# Designing a minibinder for a Vulcanisaeta GINS-domain protein

The target is a GINS subunit domain-containing protein from Vulcanisaeta.

Target sequence: MSQLISDVLRRLMEFTKLEVSTEDIQKPPFESYAQLVQELNSKLSMSGNVLDKELVESTMSMVKETIAILVRKRIEKIMRYYQASKEVPQDALLPEERRFLMPLLELRIAETPRSEVQGLAIVSFKRGFPVLYSVRLVTIGPFSQFDIAVIPRSDAEELLRRGVIDIIR

Starting minibinder: DREEREEARLSLFSEIFSDFFGDEGNEFLARIFSRSKDVEEFFENLEEIMEERLERALDDGDDPEAKFSYRFVLHFIRNLIRIIRRR

In silico complex, binder last:
């Protein structure tokens, strides 16, 4: 019973320890974050008669917190590849990360060393705004009044001229 | 029933602790357990030591694995203490 739960936990914990202690992005020993959580839920359900329900819920909460740490660390590493204009090793990426990263990959293709530097701006919306199609085919929005977003500076400057946003940074 | 839950708590915790700290961790747990009057005091004693170790790891600044390990274990210990105290 506890060995089956420990097996899933061990894989996650050992990988998280490896990821936080290394410089390069590592290959996960699981297919996806969702699959890992589903496997743990299944095993905890089989053990629910022996373990406190609250302890089961607490264990799941800690697993999700560990995944958040792991995601944050992996995104930091992925951003270093982006900032160095290097390709992220595709076999190291999880499905959830590929979906999240496609707009960044498209922005990387558009960057040139000698062209004007296109920065990002942190903006606050004065009113709602619909989906925005940027030059890079990155969709942004929709937004509500007071939403704070990170958008390309060129788009932010256009929206500023229209009086739609304030630029915070 | 209560004894079964207590054994399950200890068993799950011991396996998790062993994942972070290995065989040395098991010997350490046995020492703390032998000095504790009950399971609640065991986890309270362990919490104090893990807090101290986390504090030292934060001061060193060079061991992210240790920082992660102590933080995770502390979170689990604190949840267990909360659960035990409600009964």
């Amino acid at each position: 019973m506890s060995q089956l739960i420990s097996d899933v936990l061990r894989r996650l914990m050992e990988f998280t320890k490896l990821e936080v202690s290394t410089e390069d992005i590592q290959k996960p020993p699981f297919e996806s974050y969702a699959q890992l959580v589903q496997e743990l839920n299944s095993k905890l359900s089989m053990s629910g008669n022996v373990l406190d329900k609250e302890l089961v819920e607490s264990t799941m909460s800690m697993v999700k917190e560990t995944i958040a740490i792991l995601v944050r660390k992996r995104i930091e590493k992925i951003m270093r590849y982006y900032q160095a204009s290097k390709e992220v090793p595709q076999d190291a990426l999880l499905p959830e990360e590929r979906r999240f990263l496609m707009p960044l990959l498209e922005l990387r293709i558009a960057e040139t060393p000698r062209s004007e530097v296109q920065g990002l701006a942190i903006v606050s919306f004065k009113r709602g705004f619909p989906v925005l199609y940027s030059v890079r085919l990155v969709t942004i929005g929709p937004f509500s009044q007071f939403d704070i977003a990170v958008i390309p500076r060129s788009d932010a400057e256009e929206l500023l001229r229209r009086g739609v946003i304030d630029i915070i940074r | 029933d209560r004894e079964e839950r207590e054994e399950a708590r200890l068993s799950l915790f011991s396996e998790i602790f062993s994942d972070f700290f290995g065989d040395e961790g098991n010997e350490f747990l046995a020492r703390i357990f032998s000095r504790s009057k009950d399971v609640e005091e065991f986890f309270e004693n362990l919490e104090e030591i893990m807090e101290e170790r986390l504090e030292r790891a934060l001061d060193d600044g060079d061991d992210p694995e240790a920082k992660f390990s102590y933080r995770f274990v502390l979170h689990f210990i604190r949840n267990l203490i909360r659960i035990i105290r409600r009964r």

All structures and outcomes here come from computation, and none is measured in the laboratory.

## Helices 1 and 4 against the target's nonpolar surface

Q: The starting binder serves as the baseline, the design to beat. Its Phe13, in helix 1, makes no steady contact with the target. What happens on mutating phenylalanine 13 to tyrosine?

A: The design is much less likely to bind, by the model, and has no reliable placement on the target. Contacts do not explain this. The added hydroxyl may disturb the binder's own packing.

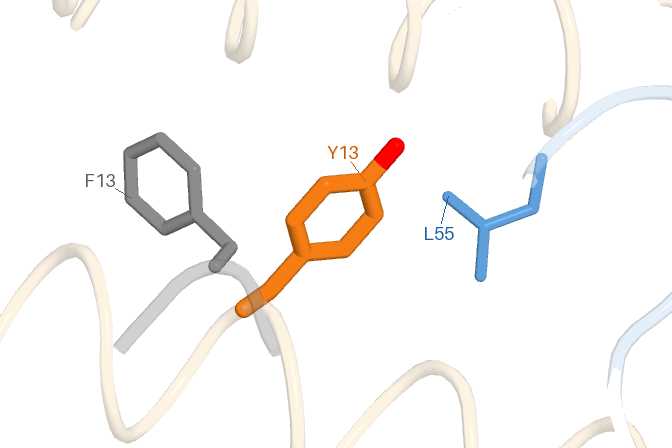
Binder phenylalanine 13 to tyrosine near target Leu55, with the old side chain gray, the new one orange and the target's residues blue. Only one of the repeated predictions is pictured each time, with dashes for its possible hydrogen bonds; the discussion ignores those that don't recur across predictions.

Q: The binder's Phe20, in helix 1, rests against target Met13 and Lys17, and His75, in helix 4, lies on target Met62. What about phenylalanine 20 to methionine together with histidine 75 to phenylalanine?

A: Predicted binding is about the same, so the baseline stays. Met20 keeps both partners and has a backbone hydrogen bond with Lys17. Phe75 touches target Ser61 as well as Met62, and binder Ile16 reaches target Met13. These extra contacts bring no net benefit.

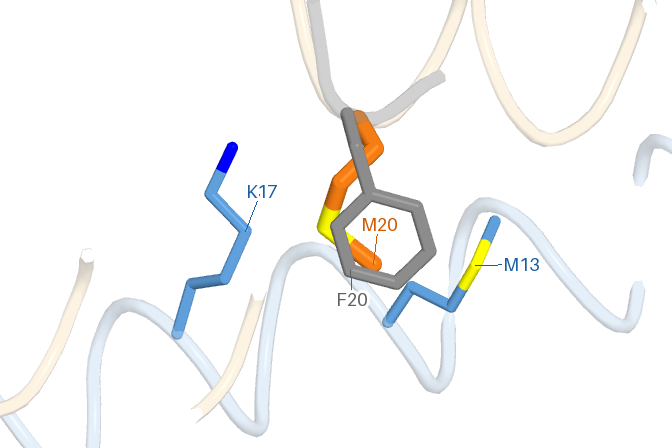
Binder phenylalanine 20 to methionine, with target Met13 and Lys17.

Q: Arg86, in the binder's helix 4, forms a salt bridge with target Glu54. How does arginine 86 to glutamine fare?

A: The model finds it about as likely to bind as the baseline, which is kept. Gln86 only grazes Glu54, so the bridge seems dispensable, perhaps because water competes well for charges at the edge of an interface.

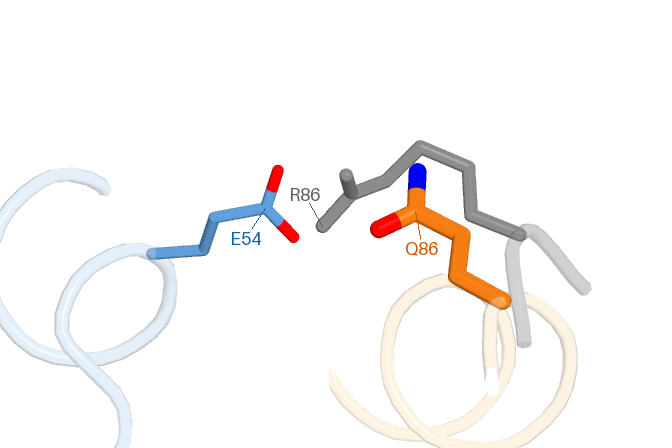
Binder arginine 86 to glutamine, with target Glu54.

Q: Phe76, also in the binder's helix 4, sits against target Leu55 and Met62. What follows from phenylalanine 76 to serine?

A: Binding becomes far less likely, by the model, and no dependable complex emerges. A small polar serine probably leaves a gap where the ring covered two hydrophobic side chains.

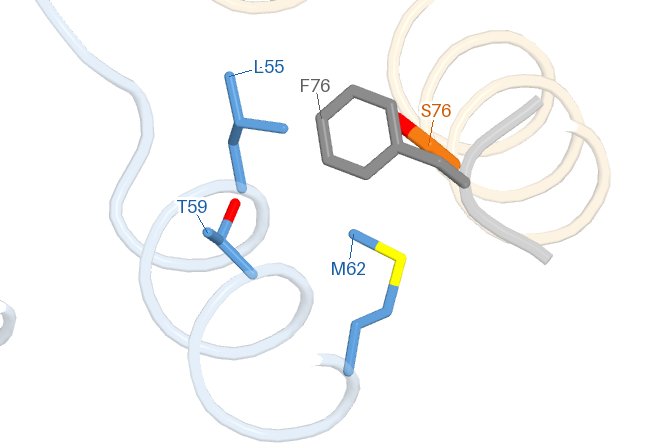
Binder phenylalanine 76 to serine, with target Leu55, Thr59 and Met62.

## The target's N-terminus and the margins of the site

Q: In the binder's helix 1, Glu15 hydrogen-bonds to target Ser2 and touches Ser6. In helix 4, Pro64 meets target Val20. What if one design combines glutamate 15 to phenylalanine with proline 64 to aspartate?

A: The pair is much less likely to bind, by the model, which cannot position it with confidence. A nonpolar ring among serines and a charge beside valine are both plausible mismatches, but their effects cannot be separated.

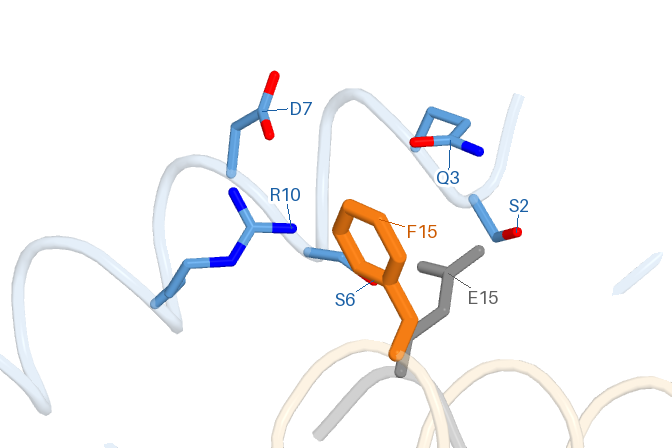
Binder glutamate 15 to phenylalanine, with target Ser2, Gln3, Ser6, Asp7 and Arg10.

Q: Starting again with binder Glu15 against target Ser2 and Ser6, what does glutamate 15 to glutamine do alone?

A: The predicted chance of binding hardly moves, and the baseline stands. Gln15 stays on Ser6 but lets go of Ser2, suggesting that neither the negative charge nor that hydrogen bond is essential.

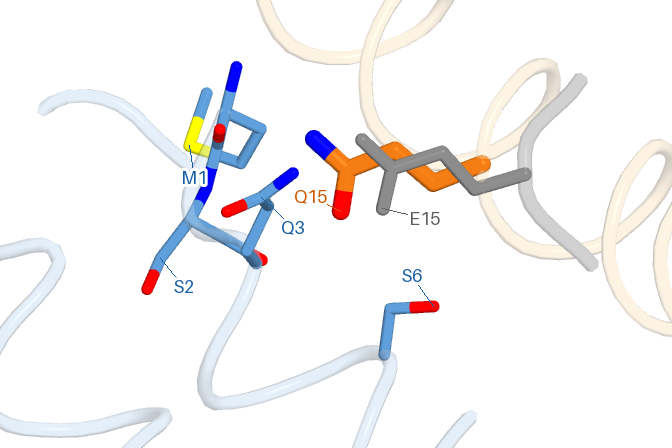
Binder glutamate 15 to glutamine, with target Met1, Ser2, Gln3 and Ser6.

Q: Glu4, near the start of the binder's helix 1, just brushes target Val50. What is the effect of glutamate 4 to tyrosine?

A: By the model, this design is less likely to bind, and its position on the target is uncertain. So faint a contact explains little. Glutamate may instead help the binder itself, since negative charge tends to stabilize a helix's N-terminal end.

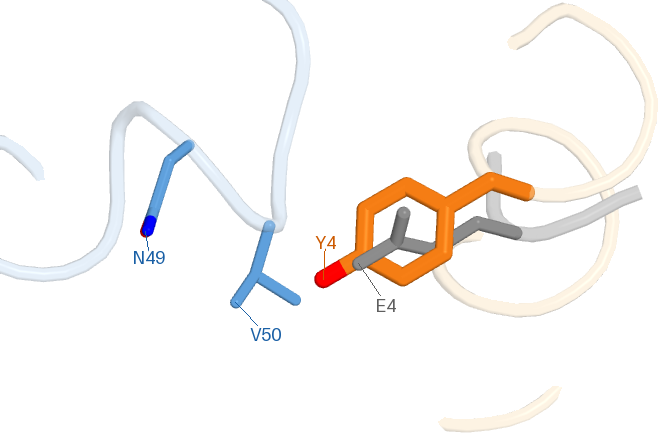
Binder glutamate 4 to tyrosine, with target Asn49 and Val50.

Q: Binder Phe20 lies on target Met13 and Lys17, while Leu80, in helix 4, touches target Leu55. What comes of phenylalanine 20 to leucine plus leucine 80 to arginine?

A: The modelled likelihood of binding falls sharply, with no convincing complex. A long, charged arginine could be hard to accommodate beside Leu55, or the branched Leu20 could fit poorly. Either or both may be responsible.

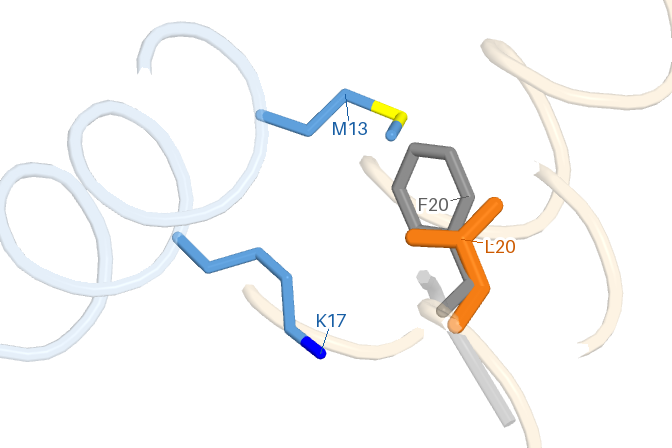
Binder phenylalanine 20 to leucine, with target Met13 and Lys17.

Q: Binder Glu15 still meets target Ser2 and Ser6 in the baseline. What happens when its charge is reversed, with glutamate 15 to arginine?

A: The design is roughly as likely to bind, by the model, and is not carried forward. Arg15 lies against target Gln3 and Ser6. With glutamine also tolerated, this position appears to accept long polar side chains of any charge.

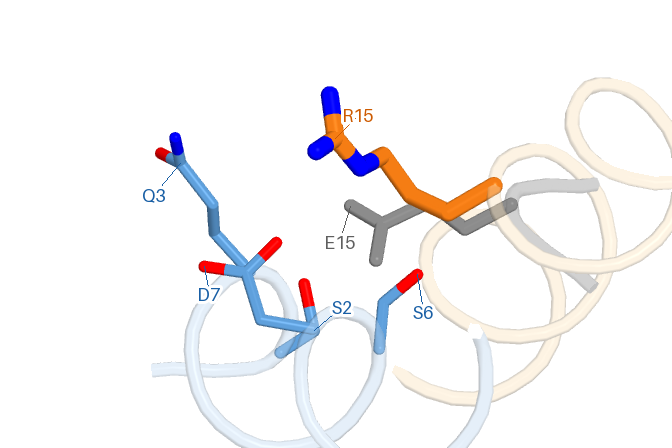
Binder glutamate 15 to arginine, with target Ser2, Gln3, Ser6 and Asp7.

Q: Binder Pro64 contacts target Val20. How does proline 64 to leucine compare?

A: The prediction is essentially unchanged, as is the baseline. Leu64 takes over the contact with Val20, while binder Phe68 loses touch with target Thr66. Proline's rigid ring seems unnecessary when another nonpolar side chain faces the valine.

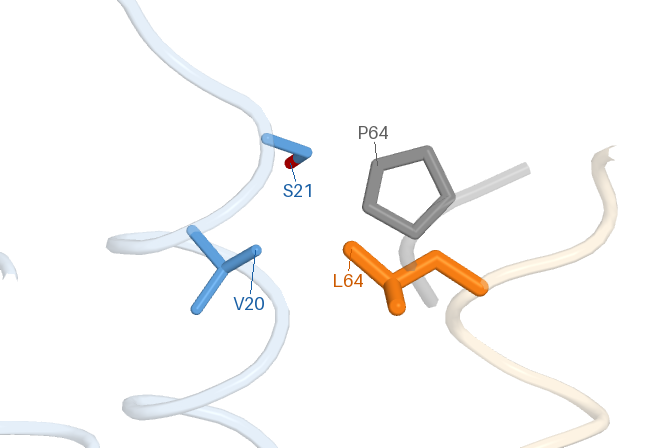
Binder proline 64 to leucine, with target Val20 and Ser21.

## Helix faces, charged pairs and the binder's fold

Q: Ile83, in the binder's helix 4, nestles against target Glu54 and Leu55. What does isoleucine 83 to alanine do?

A: It makes the design less likely to bind, by the model, and leaves its docking unresolved. Alanine's lone methyl group is probably too short to cover Leu55 and the carbon stem of Glu54.

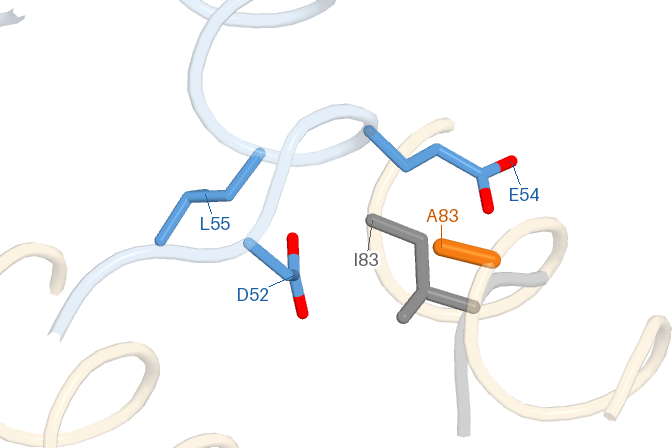
Binder isoleucine 83 to alanine, with target Asp52, Glu54 and Leu55.

Q: Ser11, within the binder's helix 1, makes only glancing contact with target Ser2. What about serine 11 to proline?

A: Predicted binding is far less likely, and no trustworthy arrangement is found. Proline lacks the backbone NH that a helix needs for hydrogen bonding, so it probably distorts the helix carrying the interface residues Leu12, Glu15 and Ile16.

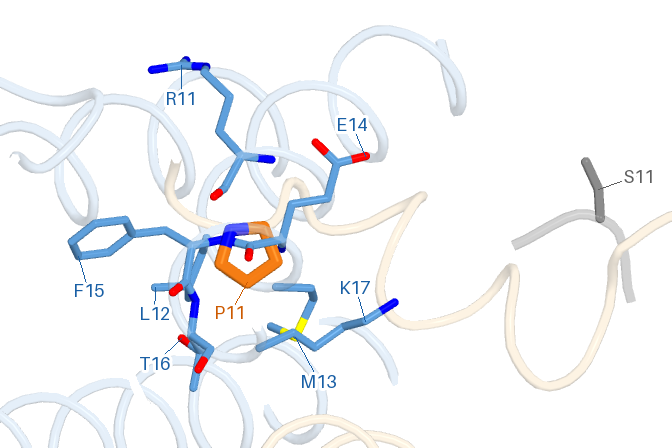
Binder serine 11 to proline, laid onto the baseline's pose, with target residues Arg11 through Lys17.

Q: The binder's Arg9, in helix 1, forms a salt bridge with target Asp52. Its Glu65, in helix 4, lies against target Lys17 and forms another. What results from arginine 9 to lysine with glutamate 65 to aspartate?

A: The model rates the design much less likely to bind and gives it no firm placement. Both charges survive, but lysine offers fewer hydrogen bonds than arginine, and aspartate is shorter and less suited to helices than glutamate. Which change matters more is unknown.

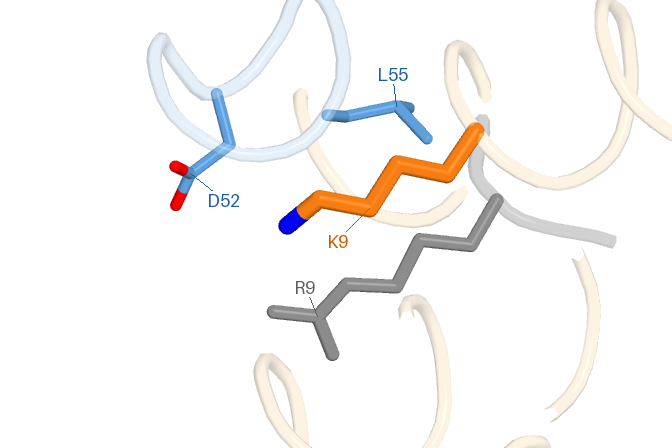
Binder arginine 9 to lysine, with target Asp52 and Leu55.

Q: With binder Glu65 again paired to target Lys17, what is the outcome of glutamate 65 to alanine?

A: This design is more likely to bind, by the model, and becomes the baseline. Ala65 still touches Lys17, without the salt bridge. Elsewhere, binder Leu12 gains contact with target Leu51, and binder Asn79 loses its hydrogen bond to target Ser58. Alanine favors helices and may fit beside the lysine's carbon chain without the cost of partly burying a charge.

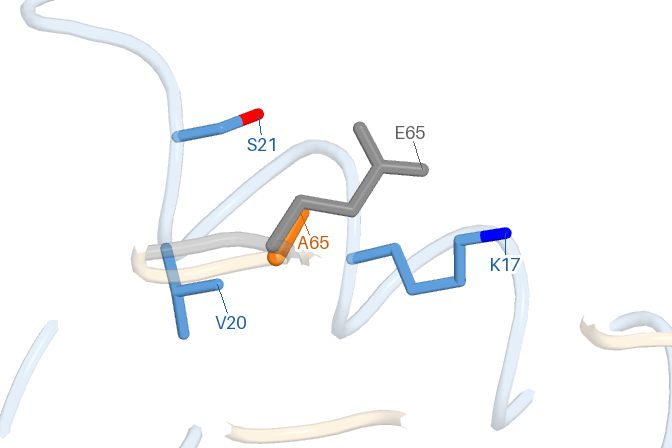
Binder glutamate 65 to alanine, with target Lys17, Val20 and Ser21.

Q: In the baseline, now carrying Ala65, Phe33 sits in helix 2 with no lasting target contact. What happens with phenylalanine 33 to alanine?

A: Binding is less likely, by the model. Ala33 also stays clear of the target, yet the interface rearranges. Binder Leu12 trades target Leu51 for Ile5, and binder Ile83 leaves target Asp52. Binder Glu15 meets target Gln3, and Asn79 regains its bond to Ser58. The ring may support the binding helices from behind.

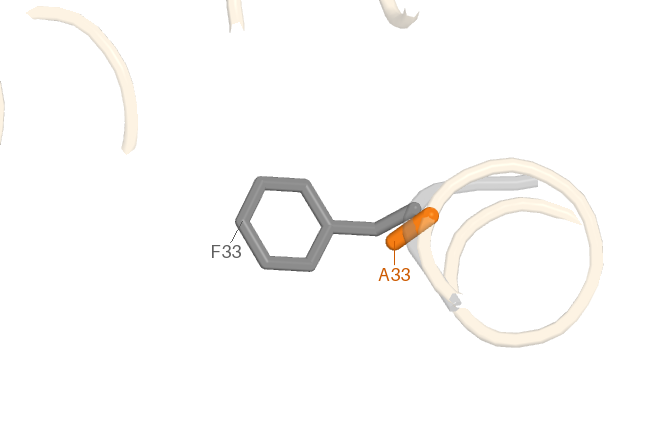
Binder phenylalanine 33 to alanine, with no target residue close enough to draw.

## The surface around target Leu51, Lys17 and Met62

Q: Leu12, in the binder's helix 1, rests on target Leu51. How does leucine 12 to glutamate turn out?

A: The computed chance of binding drops steeply, and the model settles on no credible complex. The mutation probably forces a carboxylate into hydrophobic surroundings, where it would shed water without finding a countercharge.

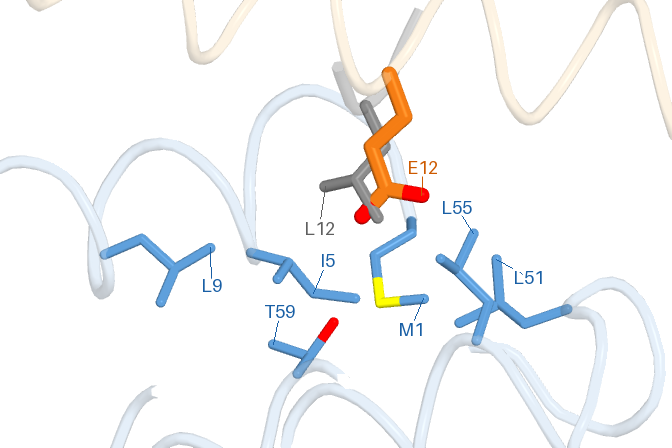
Binder leucine 12 to glutamate, with target Met1, Ile5, Leu9, Leu51, Leu55 and Thr59.

Q: In this baseline, binder Phe20 touches target Met13 and Lys17 and has a backbone hydrogen bond with the lysine. What does phenylalanine 20 to glutamine bring?

A: By the model, the design is more likely to bind, so Gln20 joins Ala65 in the baseline. It keeps contact with Met13 and hydrogen-bonds to Lys17. Binder Glu15 also gains contact with target Gln3, including a hydrogen bond to its backbone. Glutamine seems suited to this mixed surface, offering a carbon stem to the methionine and a polar tip to the lysine.

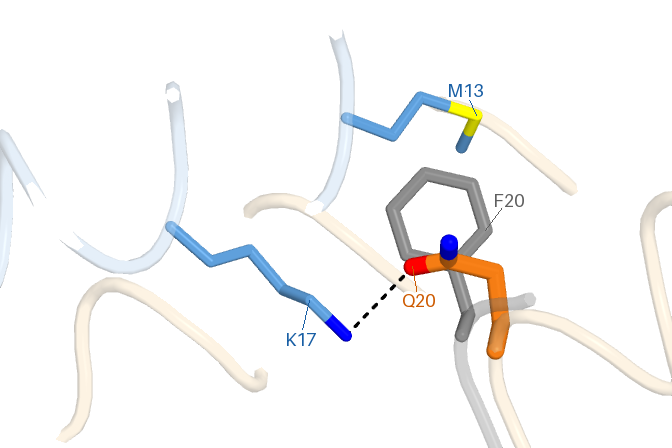
Binder phenylalanine 20 to glutamine, with target Met13 and Lys17.

Q: In the binder's helix 4, Phe72 lies on target Met13 and Met62, and Leu80 on target Leu55. What follows from phenylalanine 72 to isoleucine together with leucine 80 to serine?

A: The combination is more likely to bind, by the model, and both mutations are kept. The binder shifts on the target. Ile72 contacts target Met62, Glu65 and Thr66, while Ser80 has no steady partner.

Binder Arg9 gives up its salt bridge with target Asp52 to lie on Leu55 and hydrogen-bond to Ser58. Binder Glu15 exchanges its bond to the Gln3 backbone for a salt bridge with target Arg10, and binder Ser11 loses a hydrogen bond to target Ser2. The smaller side chains may let the helices seat differently, though neither mutation can be credited alone.

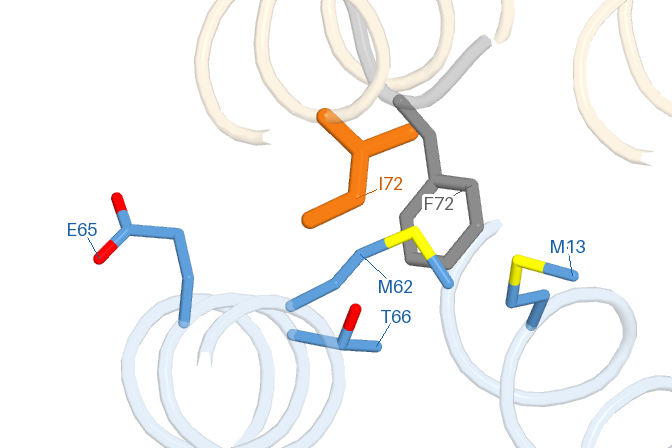
Binder phenylalanine 72 to isoleucine, with target Met13, Met62, Glu65 and Thr66.

## What the target wants from a binder

The best design overall carries Gln20, Ala65, Ile72 and Ser80. By the model, it is far more likely to bind than the starting binder, and its interface is predicted with confidence.

Final sequence: DREEREEARLSLFSEIFSDQFGDEGNEFLARIFSRSKDVEEFFENLEEIMEERLERALDDGDDPAAKFSYRIVLHFIRNSIRIIRRR

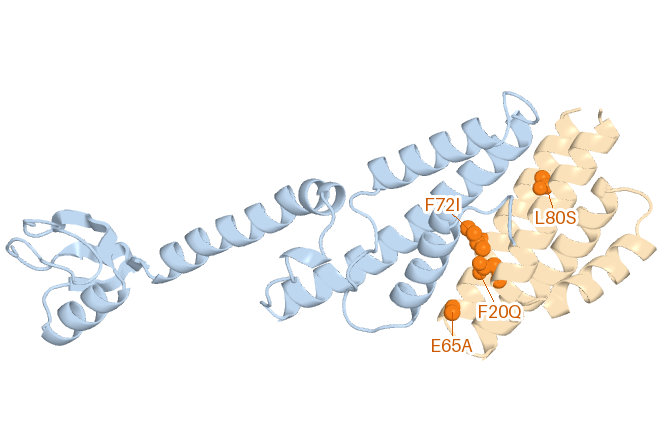
The whole final complex, with the target pale blue, the binder pale orange and side chains that differ from the start as orange spheres.

The predictions favor a hydrophobic center built from helices 1 and 4. Binder Leu12 meets target Leu4 and Leu55, Ile72 and Phe76 cover target Met62, and Ile83 rests on target Glu54. Positions 12, 76 and 83 appear to need substantial nonpolar side chains. Binder Ile16, against target Ile5 and Met62, and Phe68, against target Met13, Thr16, Lys17, Thr66 and Ile69, extend this surface, although neither is tested by mutation.

Beside target Lys17, the model prefers a neutral hydrogen-bonding glutamine at binder position 20 and a small alanine at 65. Binder Arg9 and Asn79 hydrogen-bond to target Ser58, and His75 to target Ser61. The rim looks more forgiving: in the starting background, position 15 accepts several long polar residues, 64 takes proline or leucine, and 86 can give up its salt bridge.

The predictions argue against charge at binder position 12, small side chains at 76 or 83, and proline in the middle of helix 1. They also favor keeping Glu4, Phe13 and Phe33, which have little or no contact with the target but may maintain the binder's shape.